Interviewer: The target is a bacterial DUF1642 domain-containing protein: MDNLVAVNKIDSLVEEKVELLINNQKVVAFNASPQELEIGEEYKAEIDIFTNDFLEITEQKNEQIKRIEHLNNFSYMLLGELLEDNVLDVGFFITSDLLEDYEHLVGHYISFEVDRLQIYCES

The starting minibinder is: MEELIEFIKEIRRKLRSFLNRIFDILMAAFEAKNPDPKEIKKARRKLRRILDQIQYDLIDPLEDILV

Structure prediction before any mutation:
């Protein structure tokens, strides 16, 4: 599912490290695409996840929170509603086939940690 | 020091470009033999995850030299 993303900053040392603006939120993402992004430009793009380990998904007990929490560098804690078609709504849309094994949690609010949020723009 | 930083950046760009080219070649070969859209989508996902892991393990640590 596409988001409208604006590119706010690009790191001078790690060129893949970009700060996006999505729904008025600052999001640090890894640019996994071959295309360079331009500061101040808007793109329609999917936001994916990467994790070195398996996802450790936990259901939110009595809370229904849609939020991302920046932990370190690229890593995030994600809190949101799992939707159909491998979409997680955290205040914007994350789409990842890593969620395909969790169809039984569709309609539930979940939380888990990821090593990166990634942006991929096909050329 | 500035020259070392630029050298590392260039190496990372070349390695990323190589991985992207490998991804394209392998997917083109798979698609030519397996026209089923569902199977193509599954293969693309698996290959992307493999290349993401290689990027994470081999290319990304090069930035630690720059710290």

Designer: Every structure and outcome here reflects a computed view of the interface, not a laboratory measurement.

Interviewer: I'm thinking about R44→K, R45→H and E63→N in the binder's second helix. Worth it?

Designer: Probably, yes. A gain in binding is predicted. K44 forms a new salt bridge with target E122. Where R45 only grazed target D97, H45 rests against it and hydrogen-bonds to target E46. N63 keeps the contact with target V14, and binder K46 gains salt bridges to target D97 and E100. This step cannot apportion credit, but all three changes enter the parent sequence.

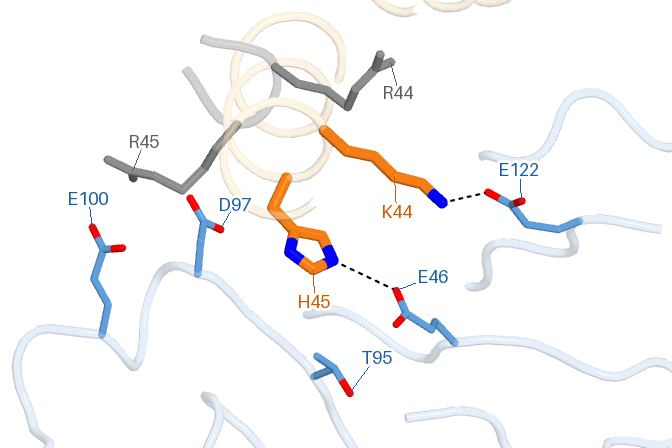
R45→H and R44→K, with old side chains gray, new ones orange and target residues blue, including E46, D97 and E122. Throughout, dashed lines are the polar contacts of just the one model drawn; the text follows the consensus of the predictions, so the two can differ.

Interviewer: Can I59→R, in the same helix, be regarded as beneficial?

Designer: No, it is predicted to be detrimental. I59 has no lasting target contact, while arginine forms a salt bridge with target E16. However, binder R16 stops packing there, suggesting competition between the arginines, and binder H45 and K46 lose contacts with target D97.

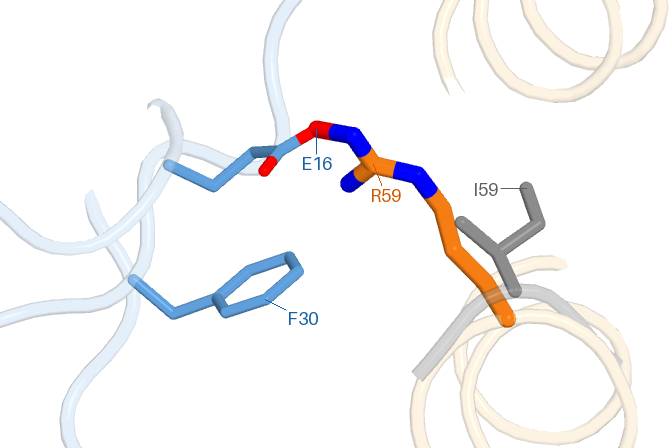
I59→R near target E16 and F30.

Interviewer: Describe the change in affinity from I8→V, in the first helix.

Designer: Predicted affinity holds steady. Neither side chain engages the target, so I8 stays.

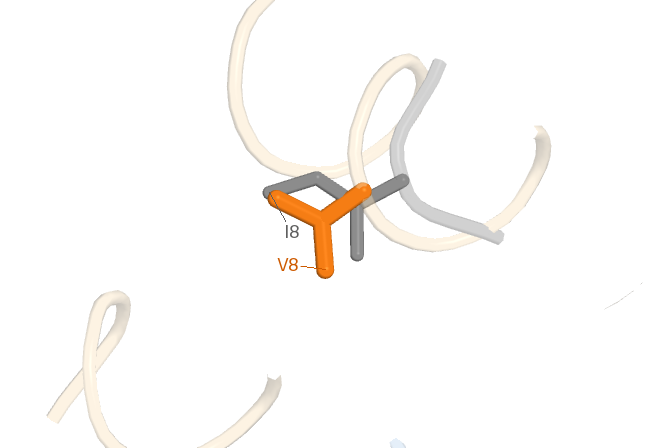
I8→V, with no target residue close enough to draw.

Interviewer: Would ordering H45→R give me a better binder?

Designer: No, a worse one is expected. Arginine trades histidine's hydrogen bond for salt bridges with target E46 and D97. But binder K46 loses its bridges to target D97 and E100, and binder D52 its hydrogen bond to target Y120. The compact histidine seems to suit its neighbours better, so it stays.

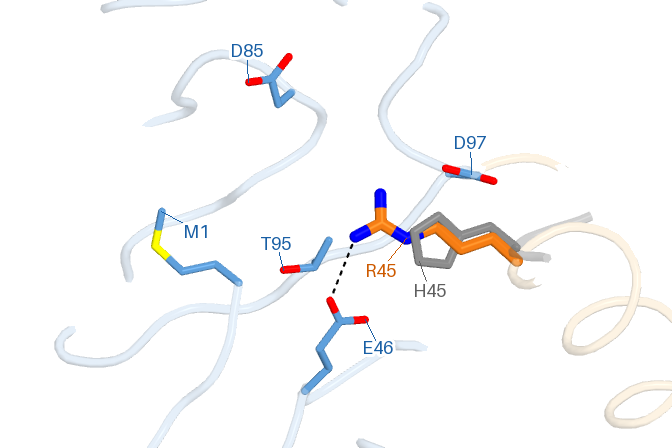
H45→R near target E46, T95 and D97.

Interviewer: Characterise the effect of R12→H, R48→Y and L66→F together.

Designer: Very unfavourable: predicted binding suffers badly, and the binder has no reliable placement. In the parent sequence, R12 pairs with target E16 and R48 with target E46 and D48, while L66 only skims target L13. Removing positive charges from these acidic patches is a plausible cause, though no single change can be blamed.

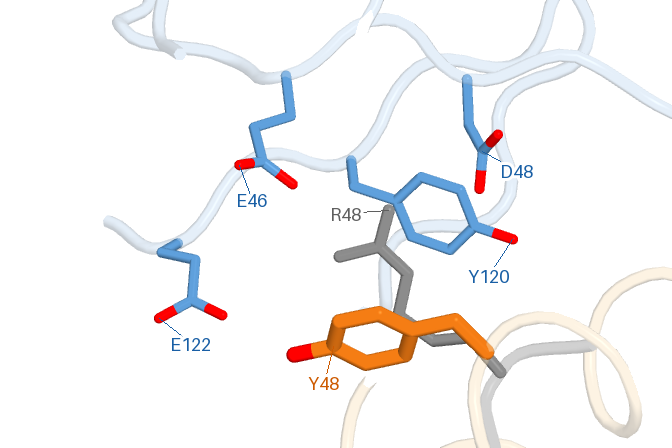
R48→Y laid onto the parent's pose, near target E46, D48 and Y120.

Interviewer: Are R13→Q, R49→F and I59→V worth making?

Designer: Probably not; binding is predicted to fall steeply, again without a trustworthy pose. Binder R13 normally pairs with target E15. R49 bridges target D48 and D97, hydrogen-bonds to S96 and the I49 backbone, and lies against L98. Phenylalanine cannot supply those polar bonds, which makes it a suspect, but the changes aren't separated.

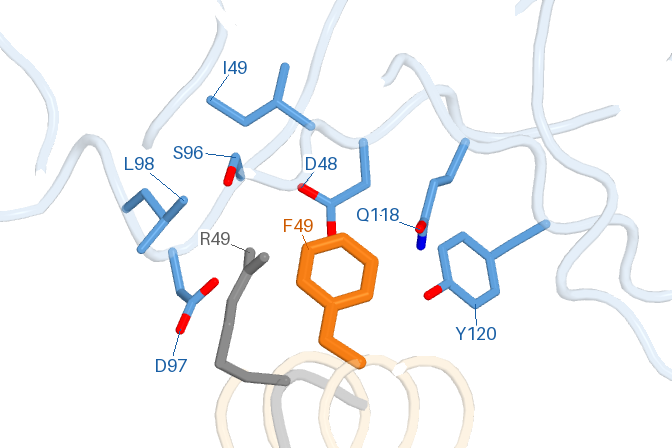
R49→F laid onto the parent's pose, near target D48, S96, D97 and L98.

Interviewer: Is R12→K, in the first helix, beneficial for engaging the target?

Designer: Yes, the prediction says so. Lysine gives up arginine's hydrogen bond to the target's L13 backbone, but keeps the salt bridge to E16 and now packs against it. Binder N63 gains a hydrogen bond to target E16, perhaps because the slimmer lysine leaves room. Elsewhere, binder Y56 replaces Q53 in bonding to target N52, and binder K46 lets go of target D97. K12 joins the parent sequence.

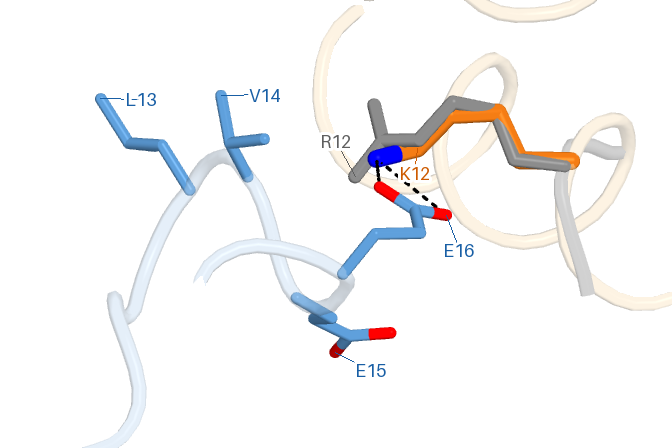
R12→K beside target L13, V14, E15 and E16.

Interviewer: What happens to affinity with H45→N and R49→Y?

Designer: Predicted affinity falls sharply. N45 hydrogen-bonds to target D97 instead of E46. Y49 still touches target L98 but loses all of arginine's salt bridges and hydrogen bonds. That loss probably matters, although the paired changes leave it unproven.

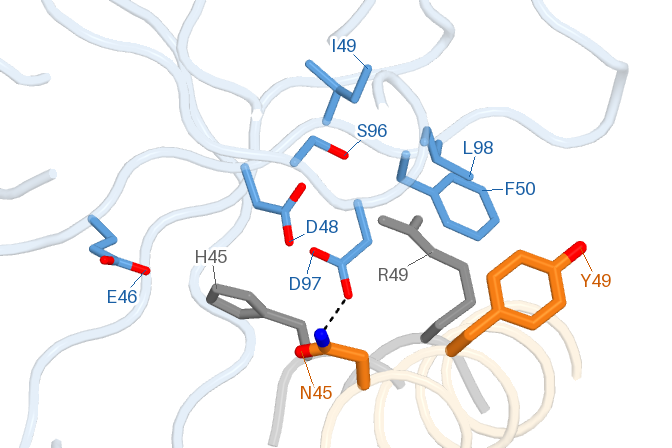
R49→Y and H45→N near target E46, D48, D97 and L98.

Interviewer: Would K12→R, H45→R and V67→Q give me a better binder?

Designer: No, a much worse one, by prediction. R12 regains the target's L13 backbone but stops packing on E16. R45 rests on target D97 without bonding to E46, and binder R48 loses its bridge to that glutamate. The terminal Q67, like valine, hardly reaches target V14. Each arginine has already fared worse than the residue it replaces in a single-change comparison, so both probably contribute.

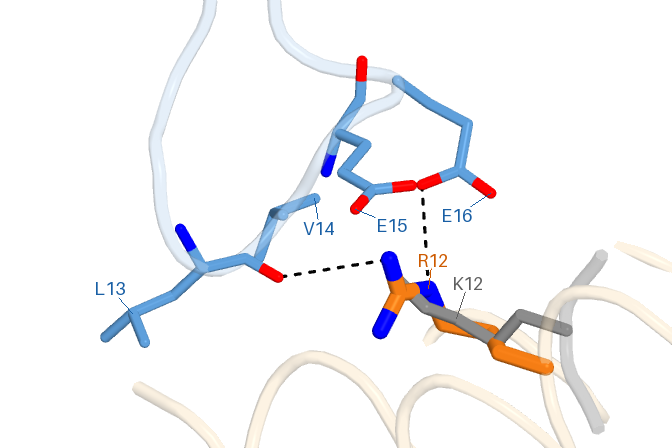
K12→R beside target L13 and E16.

Interviewer: How do N20→F and L51→A affect binding?

Designer: Favourably: predicted binding improves. In the first helix, N20 touches only target P34, whereas phenylalanine spreads across A32, S33 and P34. A flat ring suits proline and alanine, which offer nonpolar surface. Binder Q55 also gains a hydrogen bond to the target's A32 backbone, and binder D52 no longer crowds the like charge of target D48. Position 51 makes no steady contact either way, but could act indirectly, so I can't credit F20 alone. Both changes are kept.

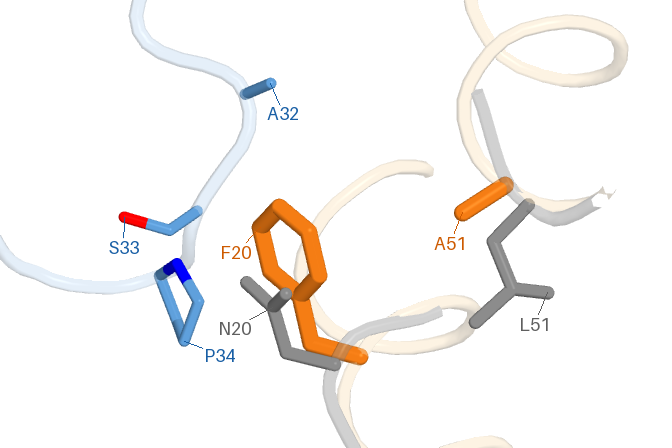
N20→F and L51→A, with target A32, S33 and P34.

Interviewer: How about R21→A and A28→G? Worth it?

Designer: Not for binding; no real difference is expected. Neither first-helix position holds on to the target before or after, and the parent sequence stands.

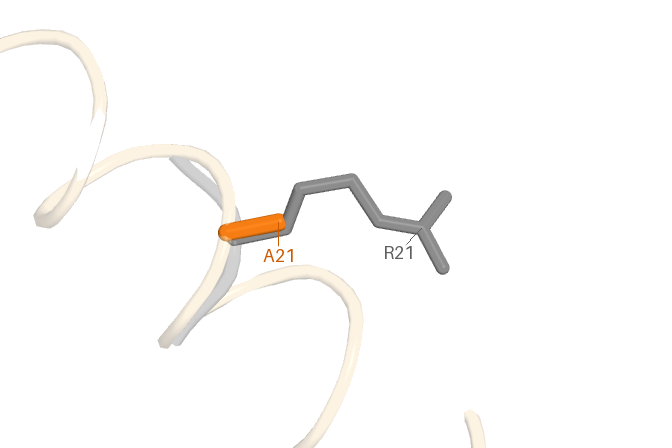
R21→A, with no target residue within drawing range.

Interviewer: Can N63→T be considered beneficial?

Designer: No, it is predicted to be highly detrimental. Threonine packs on target L13 and V14 but loses asparagine's hydrogen bond to E16. Binder K12 also stops packing on that glutamate, and binder Q55 loses its bond to the target's A32 backbone. I infer that the amide helps organise this region in a way the shorter, branched side chain cannot. N63 stays.

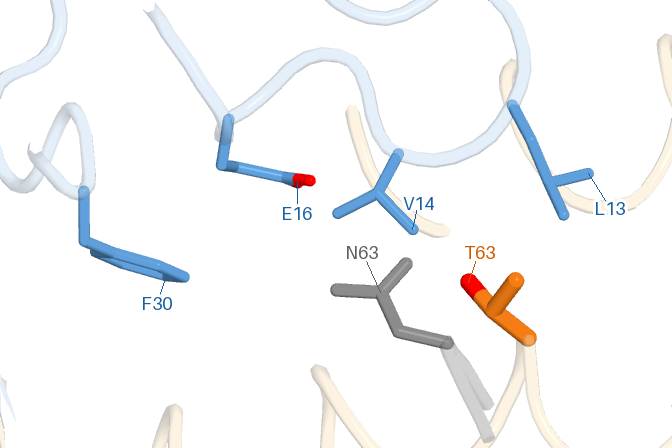
N63→T near target L13, V14 and E16.

Interviewer: What does I8→V do to affinity in the current parent sequence?

Designer: Predicted affinity is again about level. Position 8 still has no lasting contact with the target, and the change is not adopted.

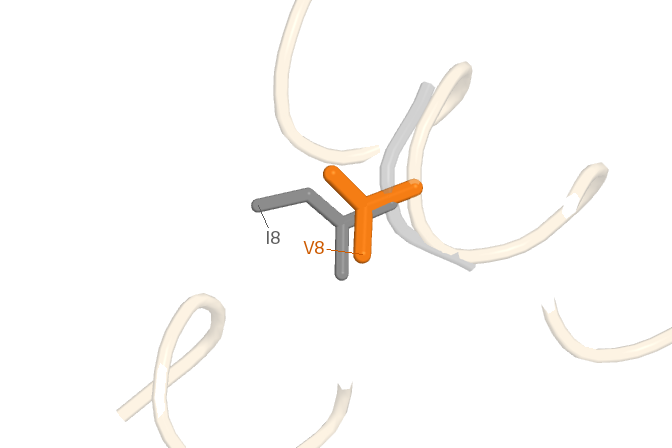
I8→V, with no target residue near enough to show.

Interviewer: Would I get a better binder by ordering R16→M, R49→K and N63→D?

Designer: No, a far worse one is predicted. M16 loses arginine's salt bridge to target E16 and its hydrogen bonds to the N31 and S33 backbone. K49, although positive, retains only the contact with target L98, suggesting that this site needs arginine's broad, hydrogen-bonding tip. D63 still touches target V14 but cannot donate asparagine's bond to E16. Any of these could contribute.

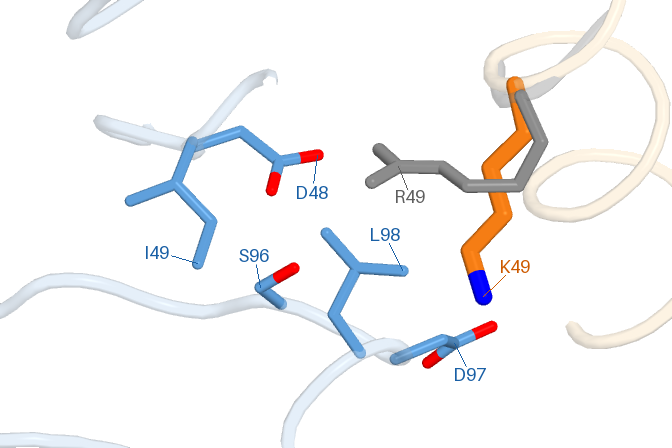
R49→K near target D48, I49, S96, D97 and L98.

Interviewer: Characterise the effect of D24→A.

Designer: Neutral: predicted binding is essentially unaltered. This first-helix position engages the target with neither side chain, and D24 remains.

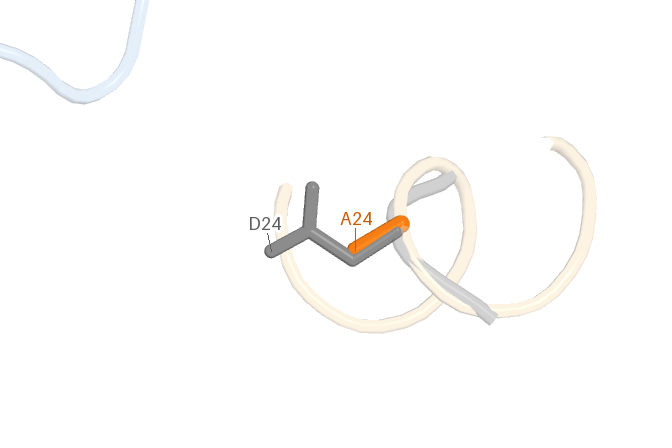
D24→A, with no target residue close enough to draw.

Interviewer: I'm considering M1→N and K14→T. Worth it?

Designer: Not for binding, which is expected to stay about the same. Neither the binder's N-terminal residue nor its position 14 makes steady target contact, before or after. Neither change is kept.

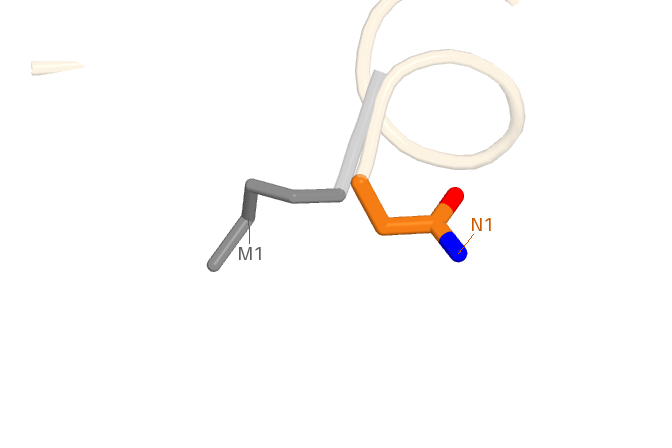
M1→N, with no target residue near enough to show.

Interviewer: Which design comes out best?

Designer: The one carrying R12→K, N20→F, R44→K, R45→H, L51→A and E63→N. It has a confidently modelled interface and is predicted to bind far better than the start: MEELIEFIKEIKRKLRSFLFRIFDILMAAFEAKNPDPKEIKKAKHKLRRIADQIQYDLIDPLNDILV

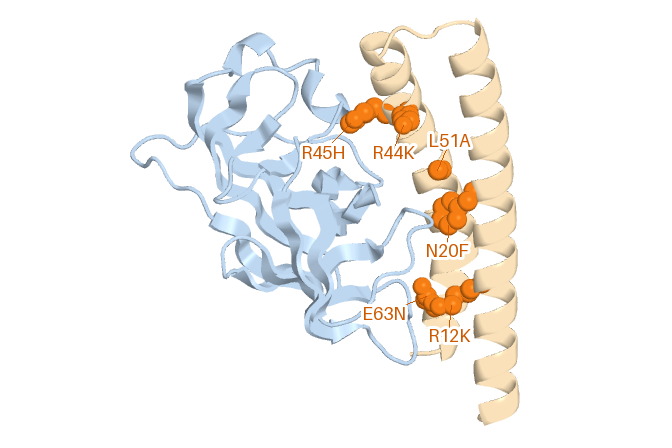
The final complex, with the target pale blue, the binder pale orange and side chains that differ from the start as orange spheres.

Interviewer: What does this target want from a binder?

Designer: The predictions favor well-placed positive charges against its acidic patches. On the first helix, that means K12 and R16 at target E16, and R13 at target E15. On the second, it means R48 at target E46 and D48, and R49 between target D48 and D97. Histidine suits binder position 45 and asparagine position 63, each hydrogen-bonding to a target glutamate.

Nonpolar contacts appear to complete the fit: binder I5 on target L13, F20 on the target's A32–P34 stretch, and Y56 on target F50. Binder D52 bonds to target Q118 and Y120, Q55 to the target's A32 backbone, and D60 pairs with target R116, though none is changed in these steps.

The predictions argue against arginine at binder positions 12, 45 and 59, despite the acids nearby, and against threonine at 63. Replacing R49 also looks risky, although it is only ever changed alongside other residues. The changes tried away from the interface, at binder positions 1, 8, 14, 21, 24 and 28, make little predicted difference.